# Designing a nanobody against Darcynin 1

The target is Darcynin 1.

Target sequence: MYMVMLGYSISPQWLALPRTERQRLKAAHLAPLIEKYADRVRARFFDAEAFYTRFSDFALFETDDLTAYYHLVEELRDTPLVGQGYLTFKDVVLGIEDGHEHFERTLAA

Starting nanobody, numbered sequentially along the chain: QLQLVESGGGLVQAGGSMRLSCAASRNISDDSVGWHRQAPGKQRELVAKILGDRIIYADSVKGRFTISRDNTKNTVYLQMNSLKVEDTAVYYCAARGPFSVDTYWGQGTQVTVSS

A model of the two together, with the target as the first chain:
């Protein structure tokens, strides 16, 4: 099981949009991609607007299929959300769930 | 480090054809590779992109342009047919791997379509 954290920033242009327009753009461009890949990638988005005011937001992608994750993210880059500068990707961190479990089994043996 | 070198640009009459090449300094078969263009006074825009079997085109070029790849030569091509004056721009090759937020860009090749 892989976990990928995608760190991104939200632009002032996005924050200046009415809430209804922000919801419309997410429904038009983000939700269909999440649904398209839902059988292979579980995506969770952490919107910092209510909880974090200065910088980066992040998304977590849980998957056993890193190619599906990569295709999802590249399709997201092709939407107006990224193409018009509302979102800018900042960092990517890949982790393996329970990566130390092998060592724990070795020590117990 | 990834280096990208575009070639094949130049002057062409409207209605003509041209093929651009993007040579990479390493294997890019697993990378998202695309062509972008920037006309004078305009923002850079995506023209075509290839990742695995997925290919996308900008609406303005669909049916006229074809992106393709030769992995044995680490090269991506853009075949441009039925060229229009509006296609005049500097064309840039771009590549990106699965865990990079950075895009590698070539220096660009000028395409000029005369009426």
């Amino acid at each position: 099981m892989y976990m990928v954290m995608l760190g991104y920033s939200i632009s002032p242009q996005w924050l200046a949009l009415p809430r209804t327009e922000r919801q419309r753009l997410k429904a038009a461009h983000l939700a269909p991609l999440i649904e398209k890949y839902a059988d292979r990638v579980r995506a969770r988005f952490f919107d910092a607007e209510a909880f974090y005011t200065r910088f980066s937001d992040f998304a977590l992608f849980e998957t056993d299929d890193l190619t599906a994750y990569y295709h999802l993210v590249e399709e997201l880059r092709d939407t107006p959300l990224v193409g018009q500068g509302y979102l800018t990707f900042k960092d990517v961190v890949l982790g393996i769930e329970d990566g130390h479990e092998h060592f724990e089994r070795t020590l117990a043996a | 480090q990834l280096q990208l070198v575009e070639s094949g640009g130049g002057l062409v009459q409207a209605g003509g054809s041209m093929r651009l090449s993007c040579a990479a300094s390493r294997n890019i078969s697993d990378d998202s590779v695309g062509w972008h263009r920037q006309a004078p006074g305009k923002q850079r825009e995506l023209v075509a992109k290839i990742l695995g079997d997925r290919i996308i085109y900008a609406d303005s070029v669909k049916g006229r342009f074809t992106i393709s790849r030769d992995n044995t030569k680490n090269t991506v091509y853009l075949q441009m047919n039925s060229l229009k004056v509006e296609d005049t721009a500097v064309y840039y090759c771009a590549a990106r791997g699965p865990f990079s937020v950075d895009t590698y860009w070539g220096q660009g090749t000028q395409v000029t379509v005369s009426s």

Every structure and outcome here reflects how a prediction model sees the interface, and none comes from an experiment.

## Round 1

Problem: The first swap puts alanine in place of Ser32, in the binder's CDR1. The starting design has no reliable placement on the target, so the serine's contacts are unknown. What does removing a hydroxyl do?

Solution: Predicted binding is improved, and this variant becomes the baseline. Ala32 rests against target Glu74 and makes a backbone hydrogen bond to target Tyr70. A small, nonpolar side chain probably suits this close approach.

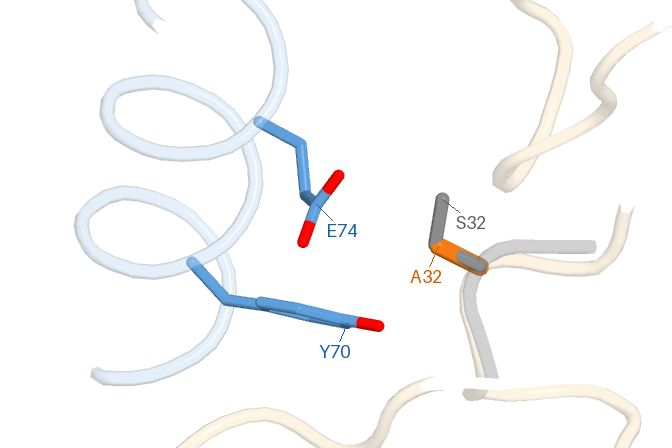
Alanine in place of Ser32 beside target Tyr70 and Glu74, with the old side chain gray, the new one orange and target residues blue. In every panel, a dashed line is a polar contact in that particular model; the text counts only contacts that most of the models share.

## Round 2

Problem: The binder's Lys49, in CDR2, forms salt bridges with target Glu74 and Asp78. What happens with valine in place of Lys49?

Solution: The swap is predicted to weaken binding greatly, so the baseline stands. The model cannot place the variant with confidence. Short, uncharged valine presumably leaves both acidic groups without a partner they need.

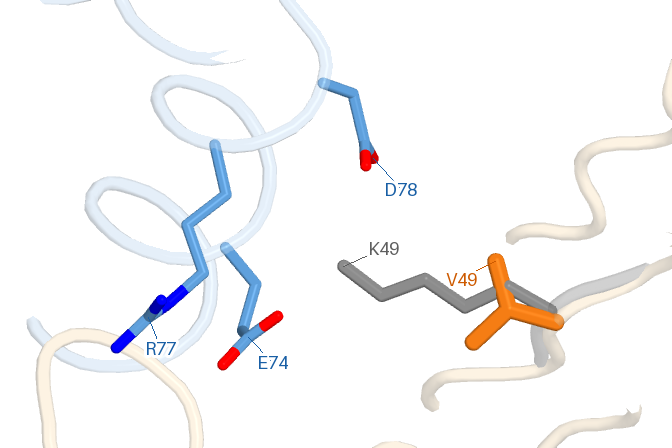
Valine in place of Lys49, overlaid on the earlier pose, with target Glu74, Arg77 and Asp78.

## Round 3

Problem: Arg54, in the binder's CDR2, lies against target Glu75 and Asp78 and forms salt bridges with both. How does leucine in place of Arg54 fare?

Solution: This variant is less likely to bind, by the model, and is set aside. No dependable binding arrangement emerges. Leucine offers nonpolar surface but cannot pair with a carboxylate, which suggests that the charge matters here.

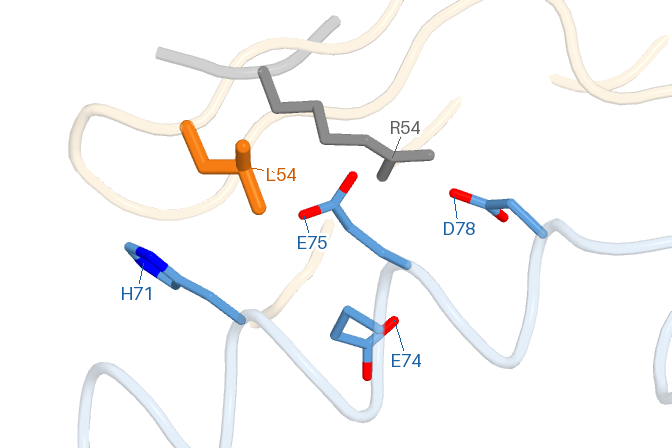
Leucine in place of Arg54, with target His71, Glu74, Glu75 and Asp78.

## Round 4

Problem: The binder takes tyrosine in place of Ala32 and methionine in place of Pro98. The alanine contacts target Tyr70 and Glu74, while the CDR3 proline leans on the same Tyr70. What is the combined effect?

Solution: Predicted binding is sharply reduced, and neither swap is kept. The nanobody's position becomes uncertain. Tyrosine may crowd a tight spot, and losing proline may loosen CDR3, but the pair does not separate these effects.

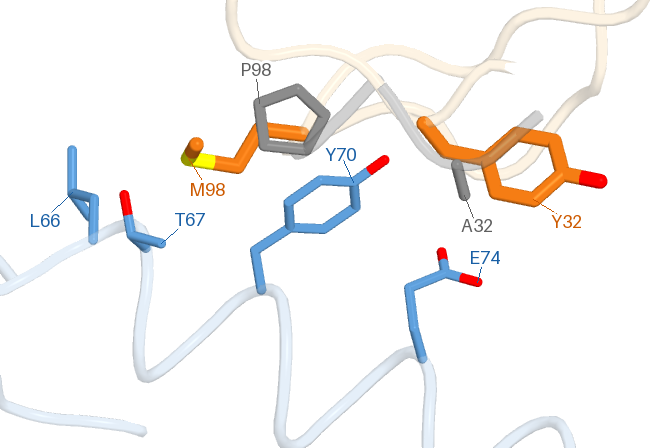
Tyrosine in place of Ala32 and methionine in place of Pro98, with target Leu66, Thr67, Tyr70 and Glu74.

## Round 5

Problem: Asp31, in the binder's CDR1, only grazes target Tyr70. What follows from leucine in place of Asp31?

Solution: The swap is expected to enhance affinity and joins the baseline. Leu31 also just grazes Tyr70, so the contacts do not explain the gain. One possibility is that shedding a negative charge eases the approach to the target's acidic helix.

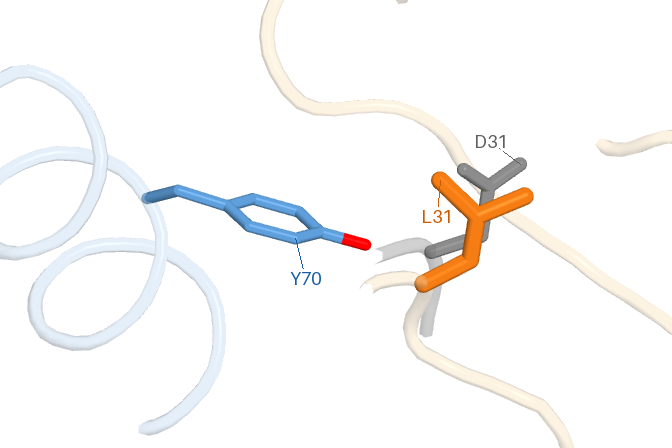
Leucine in place of Asp31, with target Tyr70.

## Round 6

Problem: The binder's Leu51, in CDR2, nestles against target Tyr70, His71 and Glu74. How does methionine in place of Leu51 compare?

Solution: Predicted binding is reduced, so leucine stays. Met51 still meets His71 and Glu74 but loses the contact with Tyr70. The branched leucine seems to fit this surface better than a slender, flexible chain does.

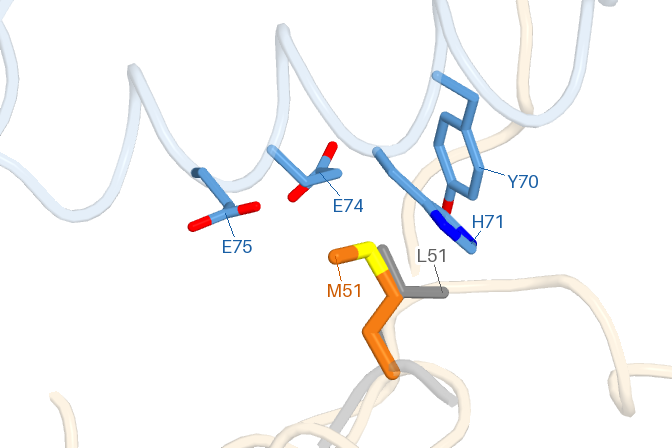
Methionine in place of Leu51, with target Tyr70, His71, Glu74 and Glu75.

## Round 7

Problem: Now consider lysine in place of Leu51, the binder residue lying on target Tyr70, His71 and Glu74. What does a positive charge do here?

Solution: The model finds this variant far less likely to bind, and the baseline holds. It yields no trustworthy pose. Any attraction to Glu74 apparently fails to make up for the lost nonpolar fit.

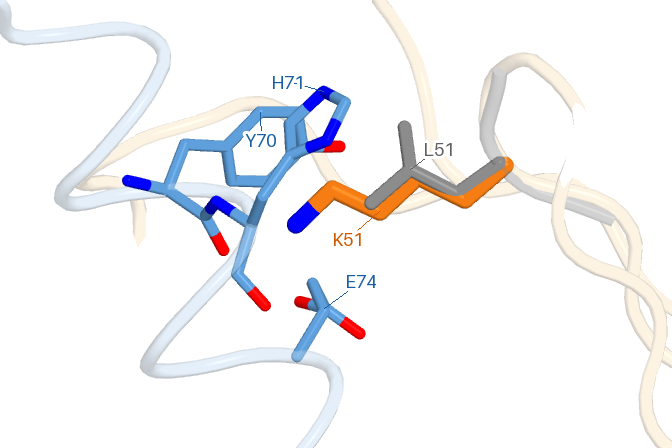
Lysine in place of Leu51, overlaid on the earlier pose, with target Tyr70, His71 and Glu74.

## Round 8

Problem: CDR1 receives phenylalanine in place of Leu31 and asparagine in place of Ala32. The leucine brushes target Tyr70, and the alanine contacts both Tyr70 and Glu74. Which way does the prediction go?

Solution: The pair is expected to reduce affinity substantially and is dropped. The complex has no well-defined arrangement. Crowding at position 32 would agree with round 4, though neither round tests a larger residue there alone.

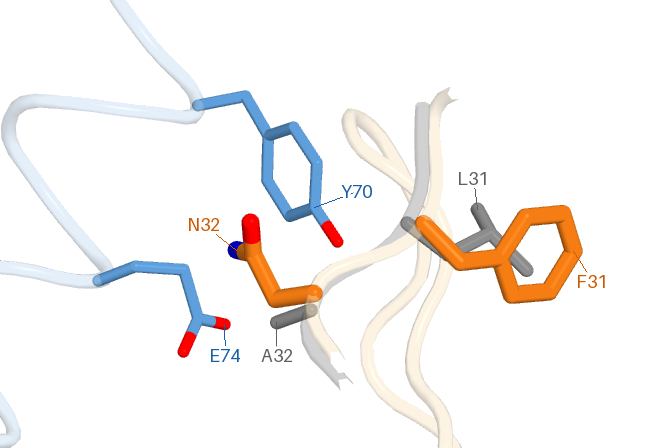
Phenylalanine in place of Leu31 and asparagine in place of Ala32, overlaid on the earlier pose, with target Tyr70 and Glu74.

## Round 9

Problem: Ile56, in the binder's CDR2, sits against target Asp78. What comes of valine in place of Ile56?

Solution: Predicted binding is essentially unchanged, and the baseline keeps isoleucine. Valine, one carbon smaller, hardly reaches Asp78, so this contact probably contributes little.

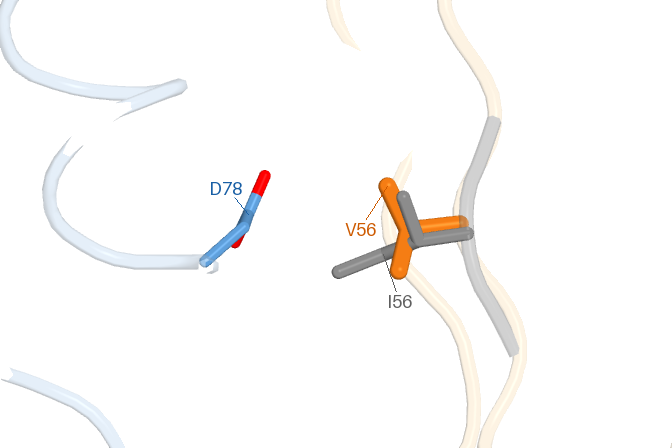
Valine in place of Ile56, with target Asp78.

## Round 10

Problem: CDR2 takes threonine in place of Leu51 and tyrosine in place of Arg54. The leucine touches target Tyr70, His71 and Glu74, and the arginine pairs with target Glu75 and Asp78. How does the design respond?

Solution: Together the swaps are predicted to weaken binding severely, and both are discarded. No reliable contacts can be read. Threonine offers less nonpolar surface and tyrosine lacks a positive charge, so either or both could be responsible.

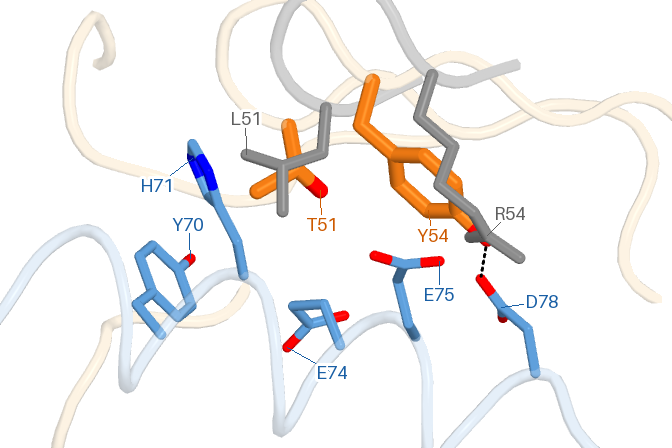
Threonine in place of Leu51 and tyrosine in place of Arg54, with target Tyr70, His71, Glu74, Glu75 and Asp78.

## Round 11

Problem: CDR3 gets glutamate in place of Ser100 and proline in place of Thr103. The serine lightly touches target Arg77, while the threonine has no lasting target contact. What does this pair do?

Solution: The variant is more likely to bind, by the model, and both swaps enter the baseline. Glu100 makes a backbone hydrogen bond to Arg77, and Pro103 has no consistent partner. The new bond may help, or proline may stiffen the loop, but neither swap can be credited alone.

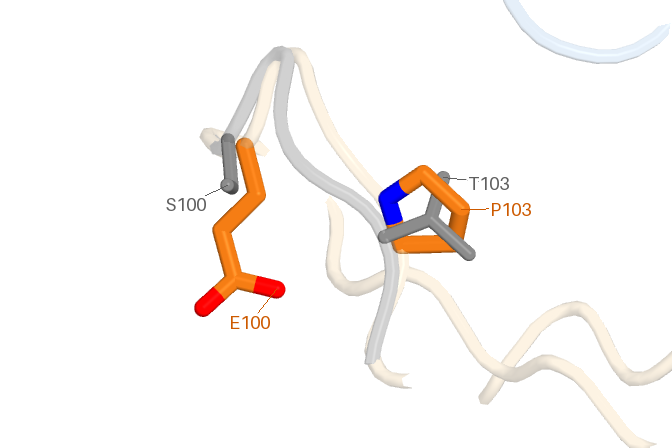
Glutamate in place of Ser100 and proline in place of Thr103, with no target residue near enough to draw.

## Round 12

Problem: The binder carries phenylalanine in place of Leu51 and methionine in place of Phe99. The leucine meets target Tyr70, His71 and Glu74, while Phe99, in CDR3, lies against target Leu66, Tyr69, Val92 and Leu94. What is the result?

Solution: Predicted binding is greatly reduced, so the baseline stays. Phe51 keeps leucine's partners, but Met99 loses target Leu66, and the binder's Arg54 no longer presses against target Asp78. Methionine may fill the hydrophobic patch less fully, or the ring at 51 may displace CDR2; the two effects are not separated.

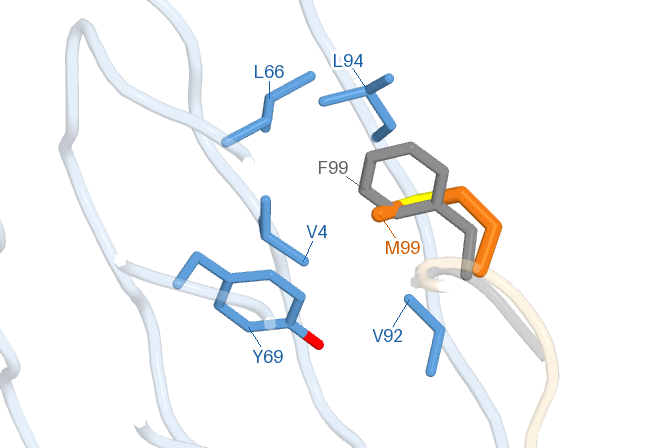
Methionine in place of Phe99, with target Val4, Leu66, Tyr69, Val92 and Leu94.

## Round 13

Problem: Gly52, in the binder's CDR2, makes no persistent contact with the target. What about aspartate in place of Gly52?

Solution: Expected affinity stays about the same, and the swap is not carried forward. Asp52 touches target His71 and hydrogen-bonds to it. The cost of stripping water from a carboxylate may offset what the bond provides.

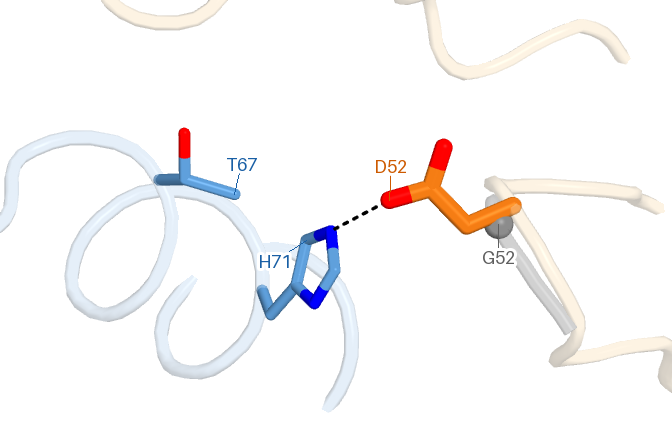
Aspartate in place of Gly52, with target Thr67 and His71.

## Round 14

Problem: The binder's Leu31 skims target Tyr70, and its Ile56 rests on target Asp78. How do threonine in place of Leu31 and methionine in place of Ile56 fare together?

Solution: By the model, the variant is about as likely to bind as the baseline, which is retained. Both new residues keep the old contacts, and the binder's Ala32 gains packing against Tyr70. Unless the swaps cancel, both positions seem tolerant, which fits the idea that losing aspartate is what matters in round 5.

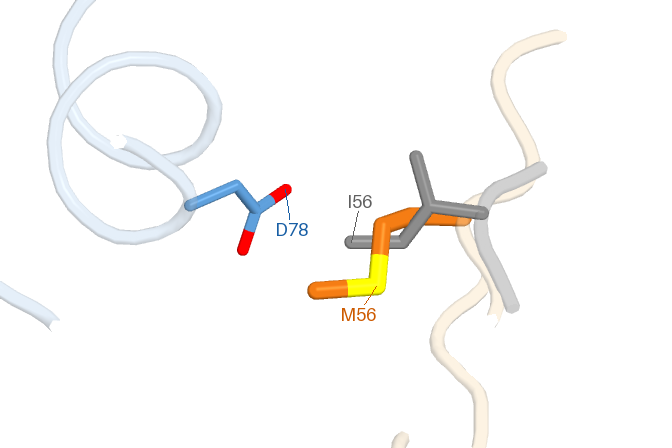
Methionine in place of Ile56, with target Asp78.

## Round 15

Problem: Gly97, in the binder's CDR3, makes only glancing contact with target Tyr70. What does phenylalanine in place of Gly97 bring?

Solution: Predicted binding is roughly unchanged, and glycine remains. Phe97 still only skims Tyr70, and the binder's Glu100 loses its backbone hydrogen bond to target Arg77. The ring seems to find room without adding useful contact, and that bond may be dispensable.

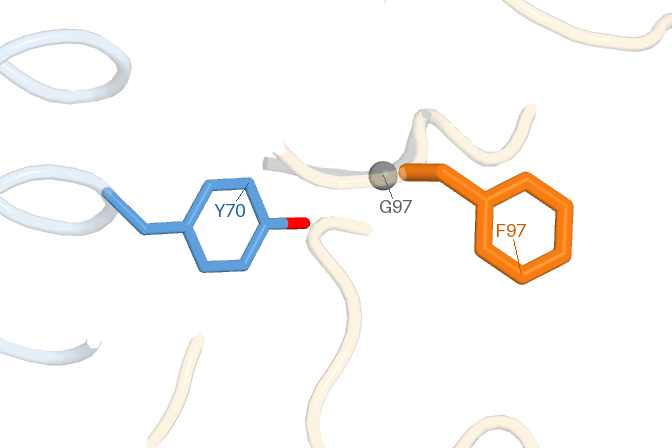
Phenylalanine in place of Gly97, with target Tyr70.

## Round 16

Problem: This round puts arginine in place of Leu51, where the binder meets target Tyr70, His71 and Glu74. How does the guanidinium group fare?

Solution: A large loss of affinity is expected, and leucine is kept. The model settles on no convincing placement. As with lysine, a long, charged chain seems a poor match for a site that suits leucine's compact, nonpolar shape.

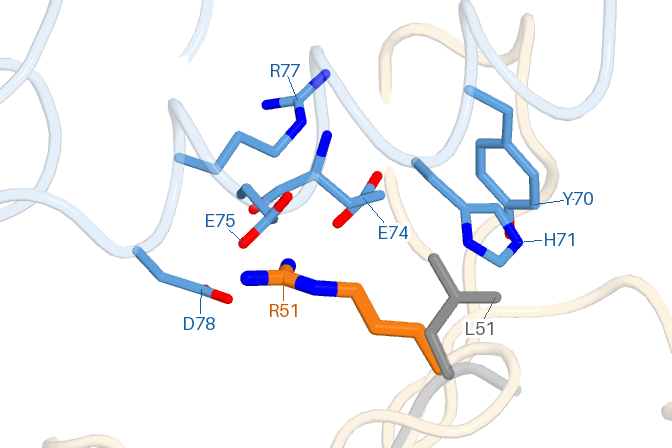
Arginine in place of Leu51, overlaid on the earlier pose, with target Tyr70, His71, Glu74, Glu75, Arg77 and Asp78.

## Round 17

Problem: Arg96, in the binder's CDR3, makes a backbone hydrogen bond to target Tyr70 and a salt bridge with target Glu74. It also lies against the like-charged target Arg77. What happens with aspartate in place of Arg96?

Solution: The swap is predicted to weaken binding markedly and is not adopted. The variant cannot be positioned reliably. Aspartate could in principle attract Arg77, but trading the salt bridge for repulsion from Glu74 probably costs much more.

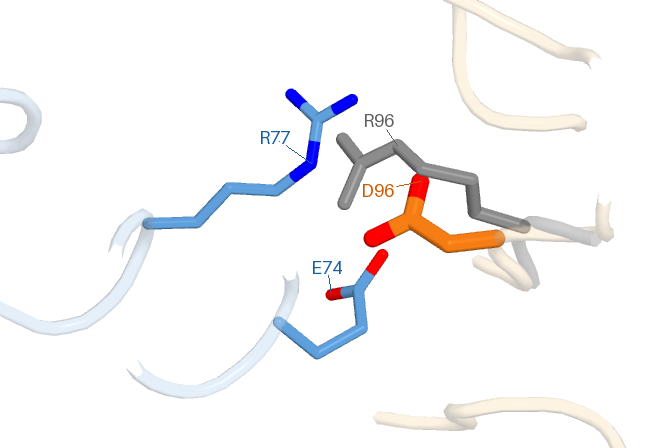
Aspartate in place of Arg96, overlaid on the earlier pose, with target Glu74 and Arg77.

## The design and its lessons

The best design overall is the baseline from round 11: QLQLVESGGGLVQAGGSMRLSCAASRNISDLAVGWHRQAPGKQRELVAKILGDRIIYADSVKGRFTISRDNTKNTVYLQMNSLKVEDTAVYYCAARGPFEVDPYWGQGTQVTVSS

It carries leucine in place of Asp31, alanine in place of Ser32, glutamate in place of Ser100 and proline in place of Thr103. By the model, it is far more likely to bind than the start, although confidence in its interface is only moderate.

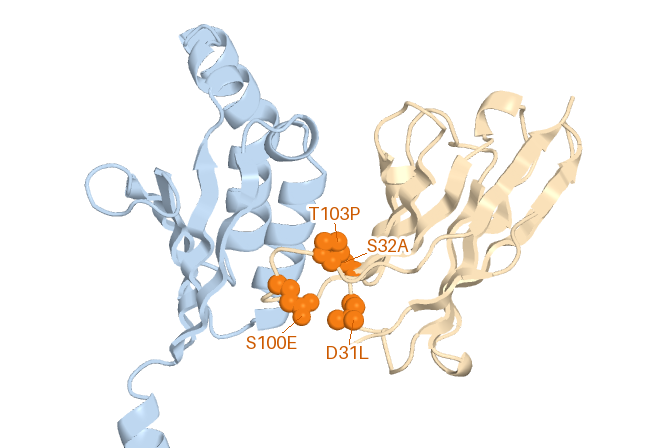
The whole final complex, with the target pale blue, the binder pale orange and side chains that differ from the start as orange spheres.

The predictions favor positive charges facing the target's acidic helix. On the binder, Lys49 pairs with target Glu74 and Asp78, Arg54 with target Glu75 and Asp78, and Arg96 with target Glu74.

They also favor closely fitted nonpolar side chains: a small alanine at binder position 32, and leucine at 51 against target Tyr70, His71 and Glu74. In CDR3, Pro98 rests on target Tyr70, and Phe99 covers target Leu66, Tyr69, Val92 and Leu94. Both look worth keeping, though each is changed only alongside another swap. The binder's Val101, never varied, contacts target Phe89, Lys90 and Asp91. Glu100 and Pro103 are favored as a pair, while binder positions 52, 56 and 97 tolerate the swaps tried.

The predictions argue against removing or reversing the binder's charges at 49, 54 and 96, against aspartate at 31, and probably against bulk at 32. They also disfavor a positive charge at 51, where a nonpolar fit appears to matter more than the acidic neighbor on the target.